# Side-chain chemistry of a minibinder against an Immunity protein 63 domain-containing protein

The site considered here, on an Immunity protein 63 domain-containing protein, poses a mixed chemical problem. Its helices and an adjoining loop display aromatic rings, while its strands carry both acidic and basic side chains among aliphatic ones. A binder has to cover nonpolar surface without stripping water from charges that it cannot pair.

Target sequence: MNIPNEILTTYRRLSEKMNGQPSDFPLGTAPDNFGGRHLEVSEDGKMALVATDRGVETKRLETYSVDELMYWIFKSYANSKAFYRKNAQYDYVKSQEMALEEIGKVSVEWRERLRQEQSNDQS

Starting minibinder, 65 residues: MEEVREKVLEELRKLSGLDDKEYRKKFRELLENNKDAYEVIAELYKGRGLFDFDDIAIASRRLVQ

In silico complex, binder last:
């Protein structure tokens, strides 16, 4: 199934804010075998961001909002980049701060939203 | 295979038997308090795709079960 052009165009525009240049859409439409996420788009326009691990679905986030989908995608991207960076000296607190910096390049509102989510997870 | 990796996997096995809420709490504490555990876990999933920290917690639990 082709990914709707609104999703692709919106991603390219927002990715330029994070990377300094437009980037290609990072998700496939079929399961990623280990901890990865893929996009499913139904005929009625529902978009699902689906996580799988070794063939098993572990998480499903659904929305009709392209903006909400973009938040989830850029959050996952920011978290992934931050978690695997060696310059954090394998410090989990530092990696959380780095994820906030990354997503903040796209949106100050998204940075605050993620900060609140991180605070809620700690409690 | 490194001795540090085996110790981290054994710690994960101890945590994997907890209920979901306690597991997620203890997994986060493990990453916060043990840089060797963070390094081992990050290396396990490097290059596996984009996901949130919750996905890493779930995958790690399933790995040792």
């Amino acid at each position: 199934m082709n990914i709707p052009n609104e999703i692709l165009t919106t991603y390219r525009r927002l990715s330029e804010k994070m990377n300094g240049q437009p980037s290609d859409f990072p998700l496939g439409t079929a399961p990623d075998n280990f901890g990865g996420r893929h996009l499913e788009v139904s005929e009625d326009g529902k978009m699902a961001l689906v996580a799988t691990d070794r063939g098993v679905e572990t998480k499903r986030l659904e929305t009709y909002s392209v903006d909400e989908l973009m938040y989830w995608i850029f959050k996952s991207y920011a978290n992934s980049k931050a978690f695997y960076r060696k310059n954090a000296q394998y410090d989990y607190v530092k990696s959380q701060e780095m994820a906030l910096e990354e997503i903040g390049k796209v949106s100050v509102e998204w940075r605050e939203r993620l900060r609140q989510e991180q605070s809620n997870d700690q409690s | 295979m490194e001795e540090v990796r085996e110790k981290v996997l054994e710690e994960l096995r101890k945590l994997s038997g907890l209920d979901d809420k306690e597991y997620r709490k203890k997994f986060r504490e493990l990453l916060e308090n043990n840089k060797d555990a963070y390094e081992v876990i990050a290396e396990l999933y490097k290059g596996r795709g984009l996901f949130d920290f919750d996905d890493i917690a779930i995958a790690s639990r399933r790995l040792v079960q």

All structures and outcomes described here are computed predictions, and none is a laboratory measurement. Each step mutates the binder and is compared with the baseline, the best design up to that point.

## Helix 3 and the loop that follows it

Step 1 introduces E32L and Y38D, and the variant ranks far lower than the starting design. In the baseline, E32 in helix 2 rests on target Y92, while Y38 in helix 3 lies among target F83, Y90, D91 and Y92 and hydrogen-bonds to the F83 backbone. The variant cannot be placed reliably. Putting a carboxylate among aromatic rings is a plausible cause, although the mutations are not separated.

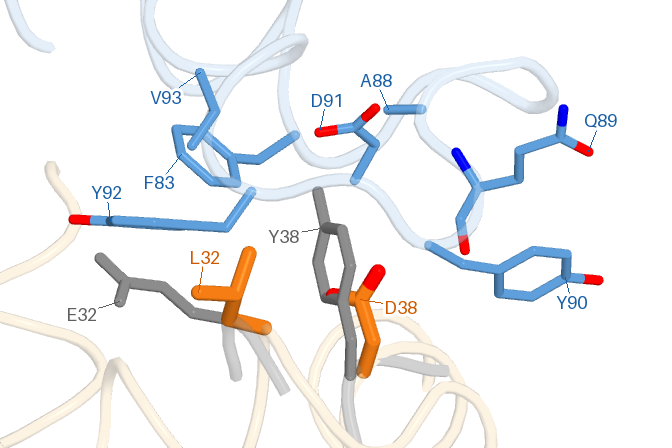
Y38D and E32L near target F83, Y90, D91 and Y92, with old side chains in gray, new ones in orange and target residues in blue. These views use one predicted model apiece and draw its polar contacts as dashes; the text goes by what most predictions agree on, which may be fewer bonds.

Step 2, R24H with D52Q, is expected to give a weaker binder. The binder's loop residue D52 forms salt bridges with target R37 and K75 and hydrogen bonds with S76 and N79. Glutamine keeps the bond to N79 but, being neutral, loses the ion pairs, which suggests that charge matters here. In helix 2, R24H removes only a faint contact with target D121.

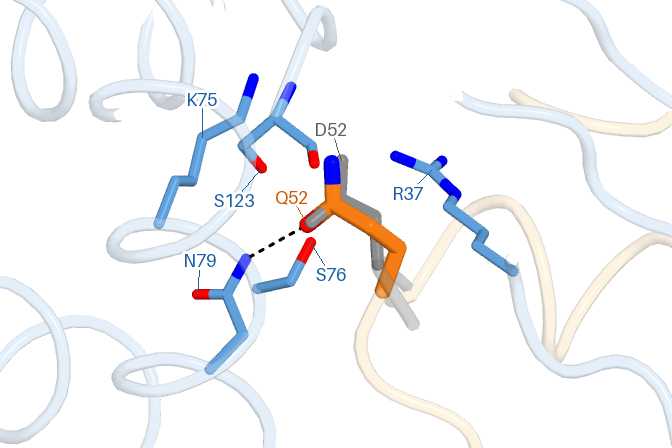
D52Q beside target R37, K75, S76 and N79.

In step 3, I41V, L50N and F53M together rank lower. The shorter valine in helix 3 nearly loses contact with target F83, and asparagine in the loop exchanges target P26 and Y77 for L27. Methionine in helix 4 still reaches target F83 and Y92, but not N79. Thinner nonpolar contact overall may explain the decline.

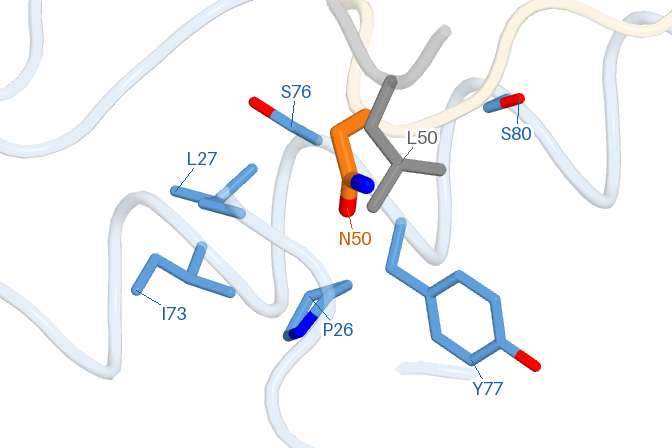
L50N with target P26, L27 and Y77.

Step 4 combines I41Q, D52G and D55E, and a much weaker binder is expected. The baseline has I41 against target F83, D52 paired with target R37 and K75, and D55 in helix 4 also paired with R37. No dependable complex emerges for the variant. The added polarity at 41, the missing charge at 52 and the longer acid at 55 could each contribute.

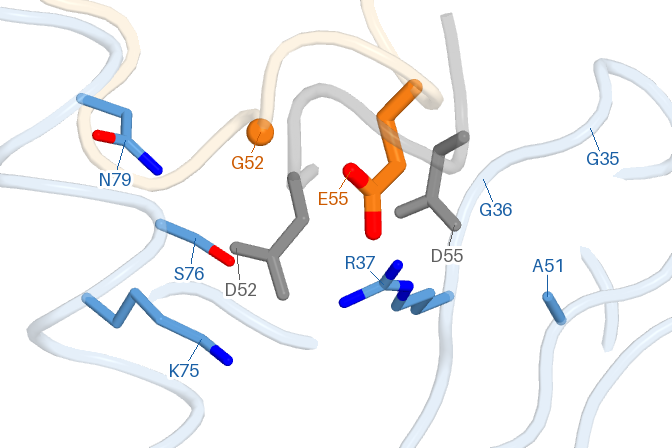
D52G and D55E near target R37, K75, S76 and N79.

## The loop and helix 4

With R48D and R62N, step 5 ranks far lower. In the baseline, still the starting design, loop residue R48 leans on target F34. R62 in helix 4 lies along target V56 and engages D53 through a salt bridge and a hydrogen bond to its backbone. The variant's position is too uncertain to read, but trading these arginines for an acid and an amide probably suits the acidic D53 poorly.

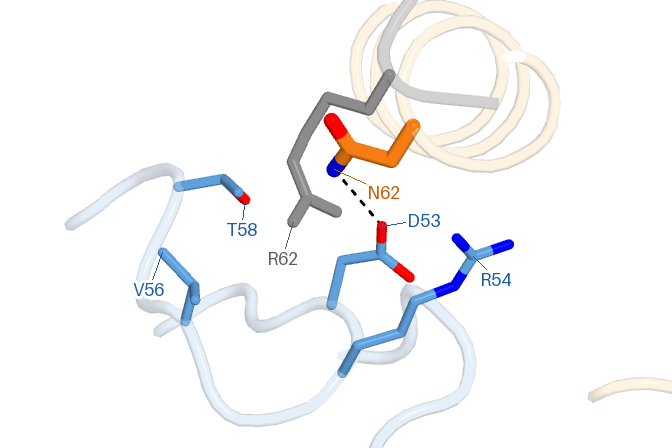
R62N beside target D53, R54, V56 and T58.

Step 6 makes L50K and F53Y, and the design ranks lower. The lysine gains a salt bridge with target D32 and a backbone hydrogen bond to S76. The tyrosine keeps the phenylalanine's neighbors and adds a hydrogen bond to target S95, while binder D52 sits less closely against target R37. The contacts do not readily explain the result, though new polar bonds may fail to repay the cost of shedding water.

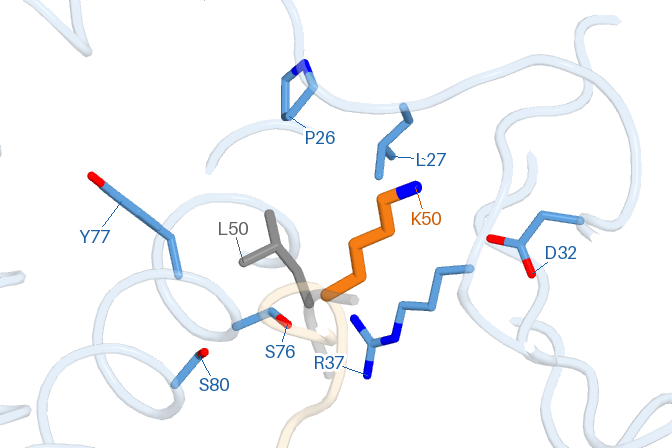
L50K among target L27, D32, R37 and S76.

K46M and R62A, in step 7, are expected to weaken binding. Methionine removes a positive charge from the binder's loop near target K86, yet only grazes target Y84. Alanine gives up the arginine's hold on target D53 and V56, making a backbone hydrogen bond to R54 instead. Any relief of repulsion appears too small to offset the losses.

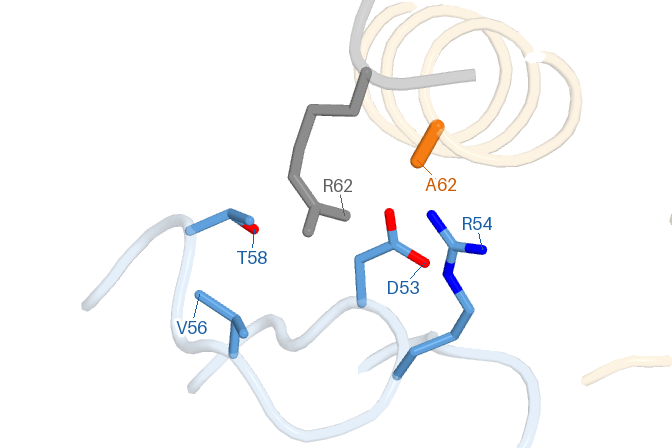
R62A with target D53, R54 and V56.

Step 8 places tyrosines at both arginine positions, R48Y and R62Y, and ranks lower. Binder Y48 merely brushes target F34, G35 and G36, and Y62 finds no lasting partner. The binder shifts, gaining a salt bridge from its D55 to target K59 but losing the hydrogen bond from its A59 backbone to target R54. Aromatic bulk seems a poor substitute for these flexible cations.

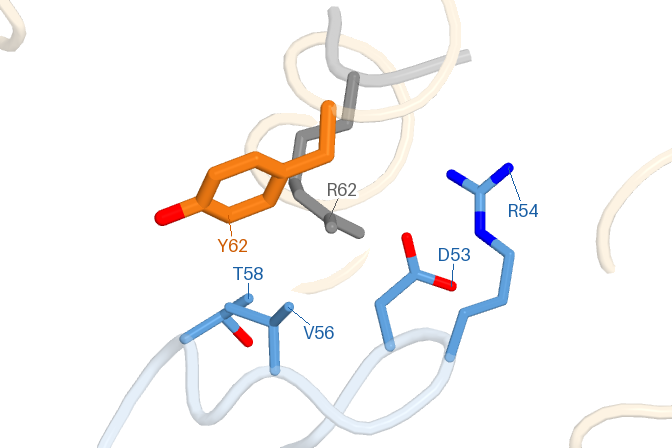
R62Y near target D53, R54, V56 and T58.

## The helices facing the aromatic patch

Step 9, R28W with K35R, yields a predicted weaker binder. R28 in helix 2 lies against target D121 and Q122, whereas tryptophan joins target F83, Y90 and Y92. Binder L31 and E32 lose target Y92 and take other partners, and position 35 in helix 3 stays peripheral. The large ring may be displacing useful contacts as it makes its own.

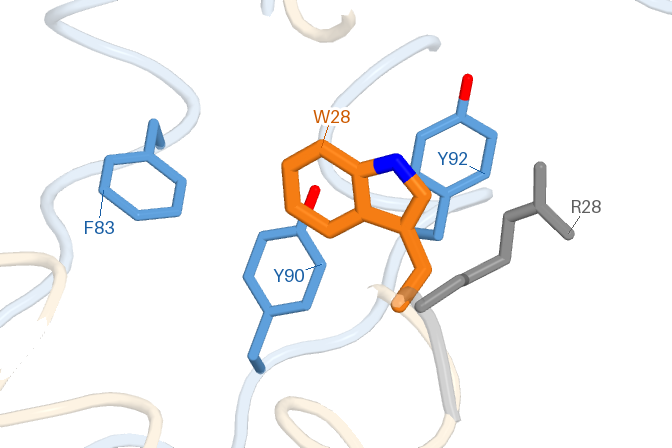
R28W with target F83, Y90 and Y92, the old binder laid onto the new pose.

Step 10 pairs L31F with R48L and ranks much lower. In the baseline, L31 in helix 2 meets target Y92 and R48 meets target F34. Both replacements are hydrophobic and might seem suited to aromatic neighbors, but no trustworthy arrangement is found. Crowding at 31 and loss of charge at 48 are possible causes that cannot be told apart.

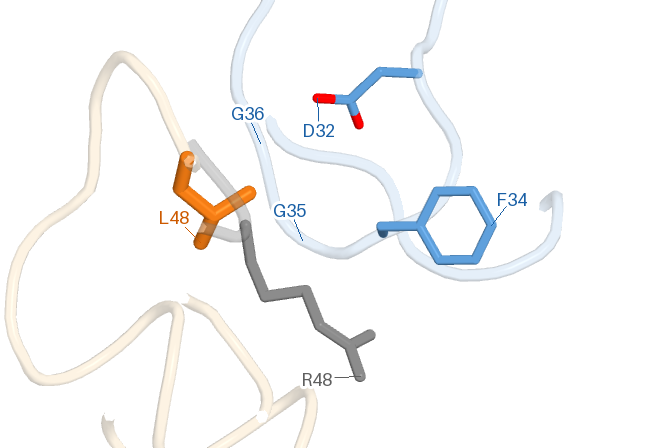
R48L near target D32, F34, G35 and G36.

For step 11, F53G and L63F, weaker binding is expected. Glycine removes the ring that meets target N79, F83 and Y92, and it is also a poor helix former. Farther along helix 4, position 63 only skims target R54 with either side chain. The missing ring at 53 is therefore the likelier cause.

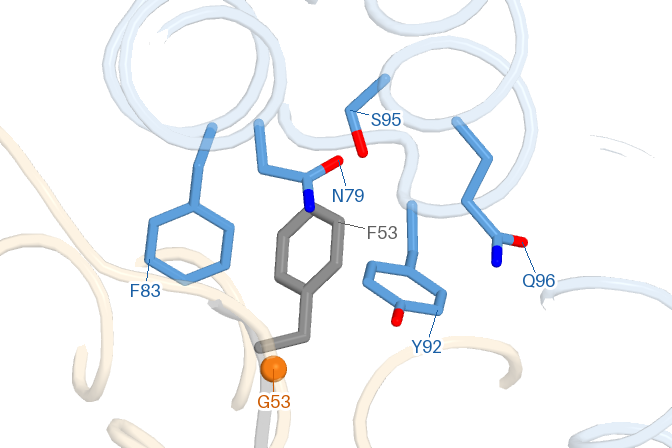
F53G beside target N79, F83 and Y92.

E32I and K35I make up step 12, which ranks lower. Binder I32 keeps the contact with target Y92, I35 settles against target D91, and binder F51 gains target F83 and Y84. These contacts do not account for the drop, although β-branched side chains are generally less favorable in helices than the glutamate and lysine they replace.

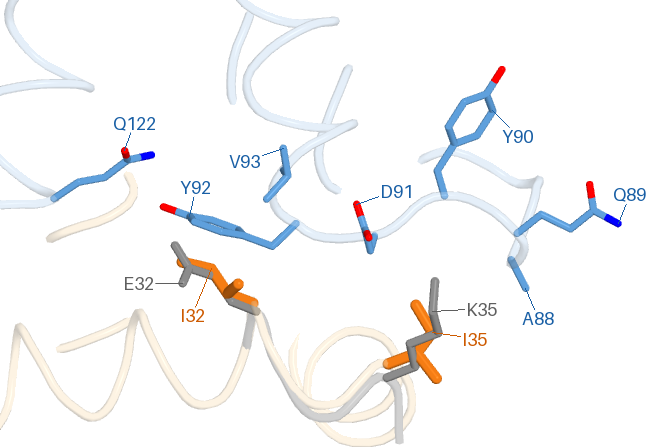
E32I and K35I along target Q89, Y90, D91 and Y92.

## The loop and its flanking helices

Step 13 combines K35A, Y45L and L50F, and the design ranks higher. Where L50 meets target P26 and Y77, F50 lies among target N79, S80, F83 and Y84, with backbone hydrogen bonds to S76 and S80. In helix 3, A35 fits against target Y90, and L45 keeps contact with target Y84 without the earlier backbone hydrogen bond.

Other loop residues change partners too. Binder R48 gains a salt bridge with target D53 and a backbone hydrogen bond to Y84, while binder D52 releases target R37 and binder F51 moves against it. Reseating of the loop around the new ring plausibly drives the gain, though no mutation is isolated. All three are carried into the new baseline.

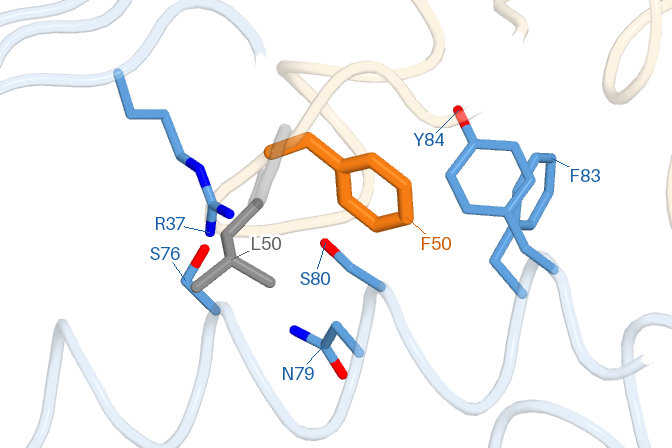
L50F among target S76, N79, S80, F83 and Y84, the old binder laid onto the new pose.

Step 14 adds G47F and R62K and ranks lower than this baseline. Loop residue G47 lightly touches target G35 and Y84, but phenylalanine makes no persistent contact. Lysine at 62 loses target D53 and R54 despite keeping the charge, and binder R28 leaves target D121 and Q122. Arginine's reach and hydrogen-bonding geometry may matter, as may the flexibility of glycine.

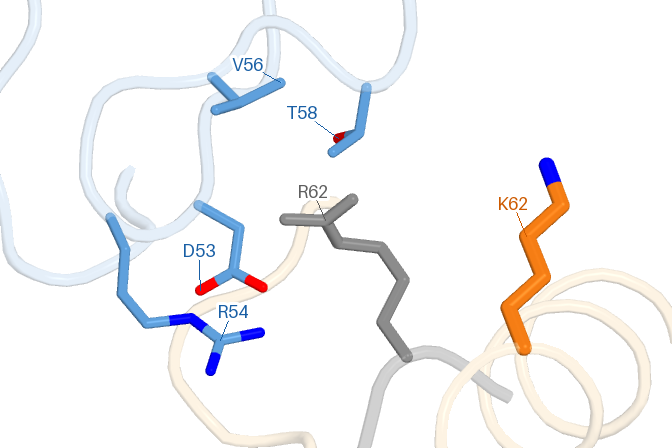
R62K with target D53, R54, V56 and T58.

In step 15, Y38M accompanies R62K, and the result is expected to be a weaker binder. Methionine retains target F83, Y90 and Y92, but loses D91 and has no hydroxyl to offer the F83 backbone. Binder K62 again lacks a steady partner. Its recurrence casts suspicion on the lysine, although neither step tests it alone.

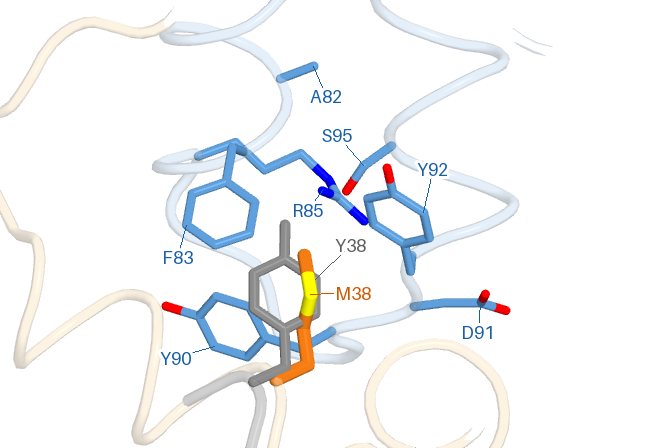
Y38M among target F83, Y90, D91 and Y92.

Step 16, E32W with L45V, ranks far lower. Tryptophan turns the glutamate's marginal contacts with target Y92 and Q122 into closer ones, and valine holds target Y84 with an added backbone hydrogen bond. Meanwhile binder R28 loses target Q122, and binder A35 loses target Y90. Bulk at 32 or β-branching in helix 3 may be responsible, but the contacts hardly explain so large a fall.

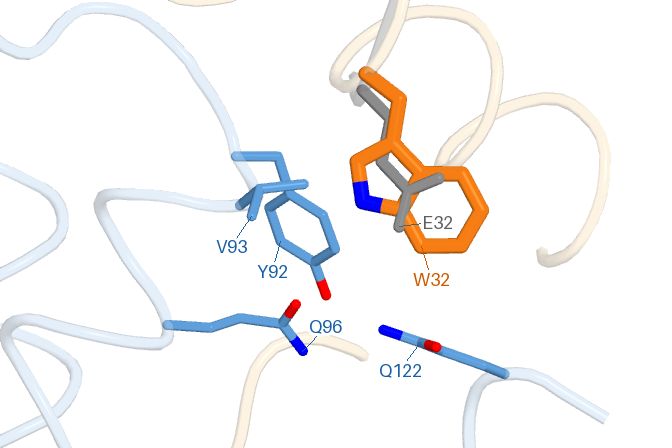
E32W beside target Y92, V93, Q96 and Q122.

Y38A, L45N and F51Y, in step 17, give a design expected to bind far more weakly. Alanine deletes the ring seated in the target's aromatic patch, and asparagine puts an amide where leucine meets target Y84. Tyrosine adds a hydroxyl to a ring already surrounded by target R37, L49, K59, L61 and S76. Without a credible model of the variant complex, the cost cannot be apportioned.

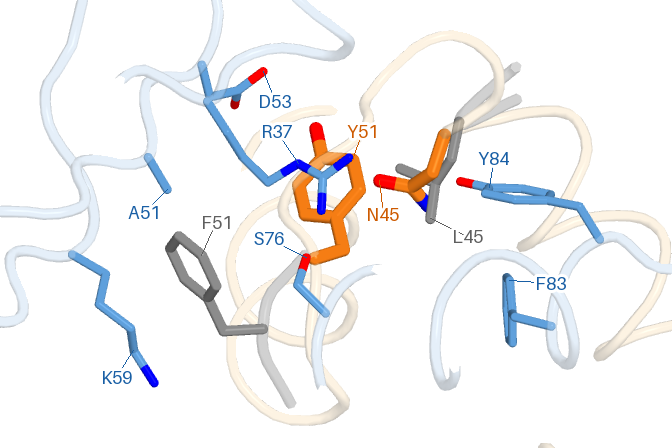
F51Y and L45N near target R37, K59, S76 and Y84, the variant laid onto the earlier design's pose.

Step 18 introduces R48K and F51I, and a stronger binder is expected. Lysine preserves the salt bridge with target D53 and the backbone hydrogen bond to Y84, lies closer against D53 and adds a hydrogen bond to the target's T52 backbone. Isoleucine gives up target R37, K59 and S76 but keeps the aliphatic L49 and L61, along with the backbone bond to N79. In helix 4, binder D54 regains its salt bridge with target K59, and binder A59 its backbone bond to target R54. The smaller side chain at 51 may free K59 for pairing, though either mutation could carry the gain. Both join the baseline.

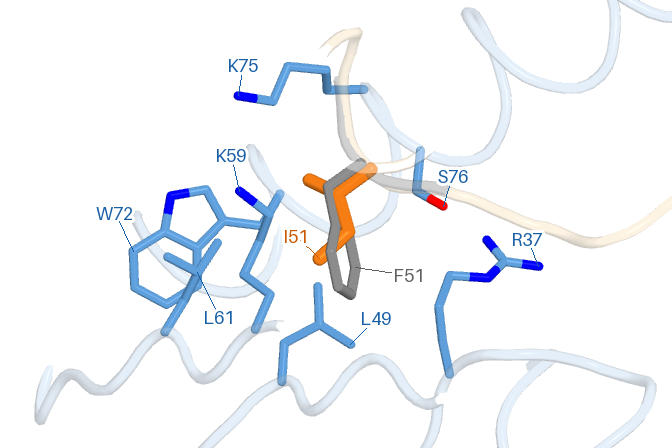
F51I among target R37, L49, K59, L61 and S76.

With M1S and G49E, step 19 ranks higher. Position 1 has no regular contact with the target before or after. In the loop, G49 makes a main-chain hydrogen bond with target G35, whereas glutamate lies along target R37 and forms a salt bridge with it. This probably explains the gain, since it restores an acidic partner that R37 lost in step 13. Both mutations are kept.

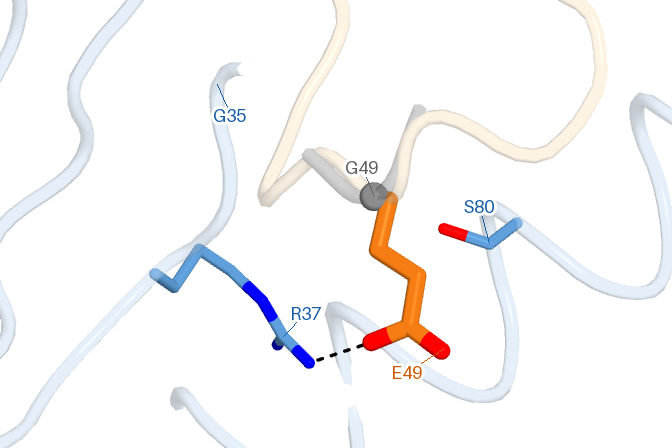
G49E with target G35, R37 and S80.

## The assembled interface

The best design overall carries M1S, K35A, Y45L, R48K, G49E, L50F and F51I. It ranks far higher than the starting design, and its interface is predicted with confidence.

Final sequence: SEEVREKVLEELRKLSGLDDKEYRKKFRELLENNADAYEVIAELLKGKEFIDFDDIAIASRRLVQ

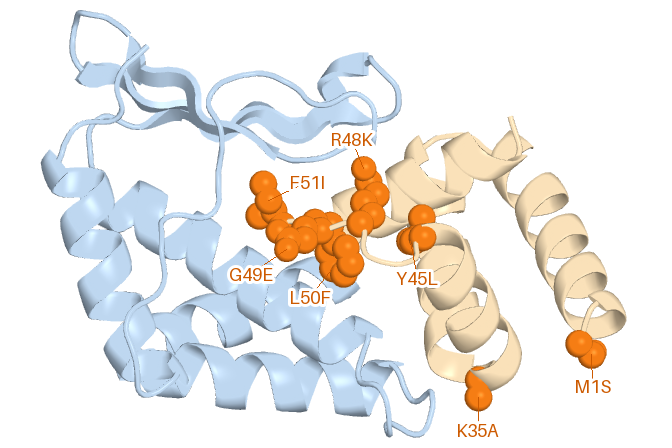
The whole final complex, with the target in pale blue, the binder in pale orange and side chains that differ from the start as orange spheres.

The predictions favor a binder that covers the target's aromatic patch of F83, Y84, Y90 and Y92 with closely fitting side chains. On the binder, this means tyrosine at 38, whose hydroxyl can reach the target backbone, and phenylalanines at 50 and 53. Aliphatic residues at 31 and 56 and small ones at 35 and 42 support these rings, while isoleucine at 51 suits target L49 and L61.

Around that surface, the predictions favor specific charge pairs. Binder K48 and R62 engage target D53, binder E49 meets target R37, and binder R24 and R28 pair with target D121. Binder D52 and D55, which begin beside target R37, end up paired with target K59.

Because the mutations come in groups, what to avoid is inferred from patterns. Designs rank lower whenever they replace binder Y38, D52, F53 or R62, remove the positive charge at 48, or put a bulky hydrophobic residue at 28 or 32. Extra contacts alone are an unreliable guide, and the favored designs keep their aromatic anchors while matching the loop to the target's nonpolar surfaces and charges.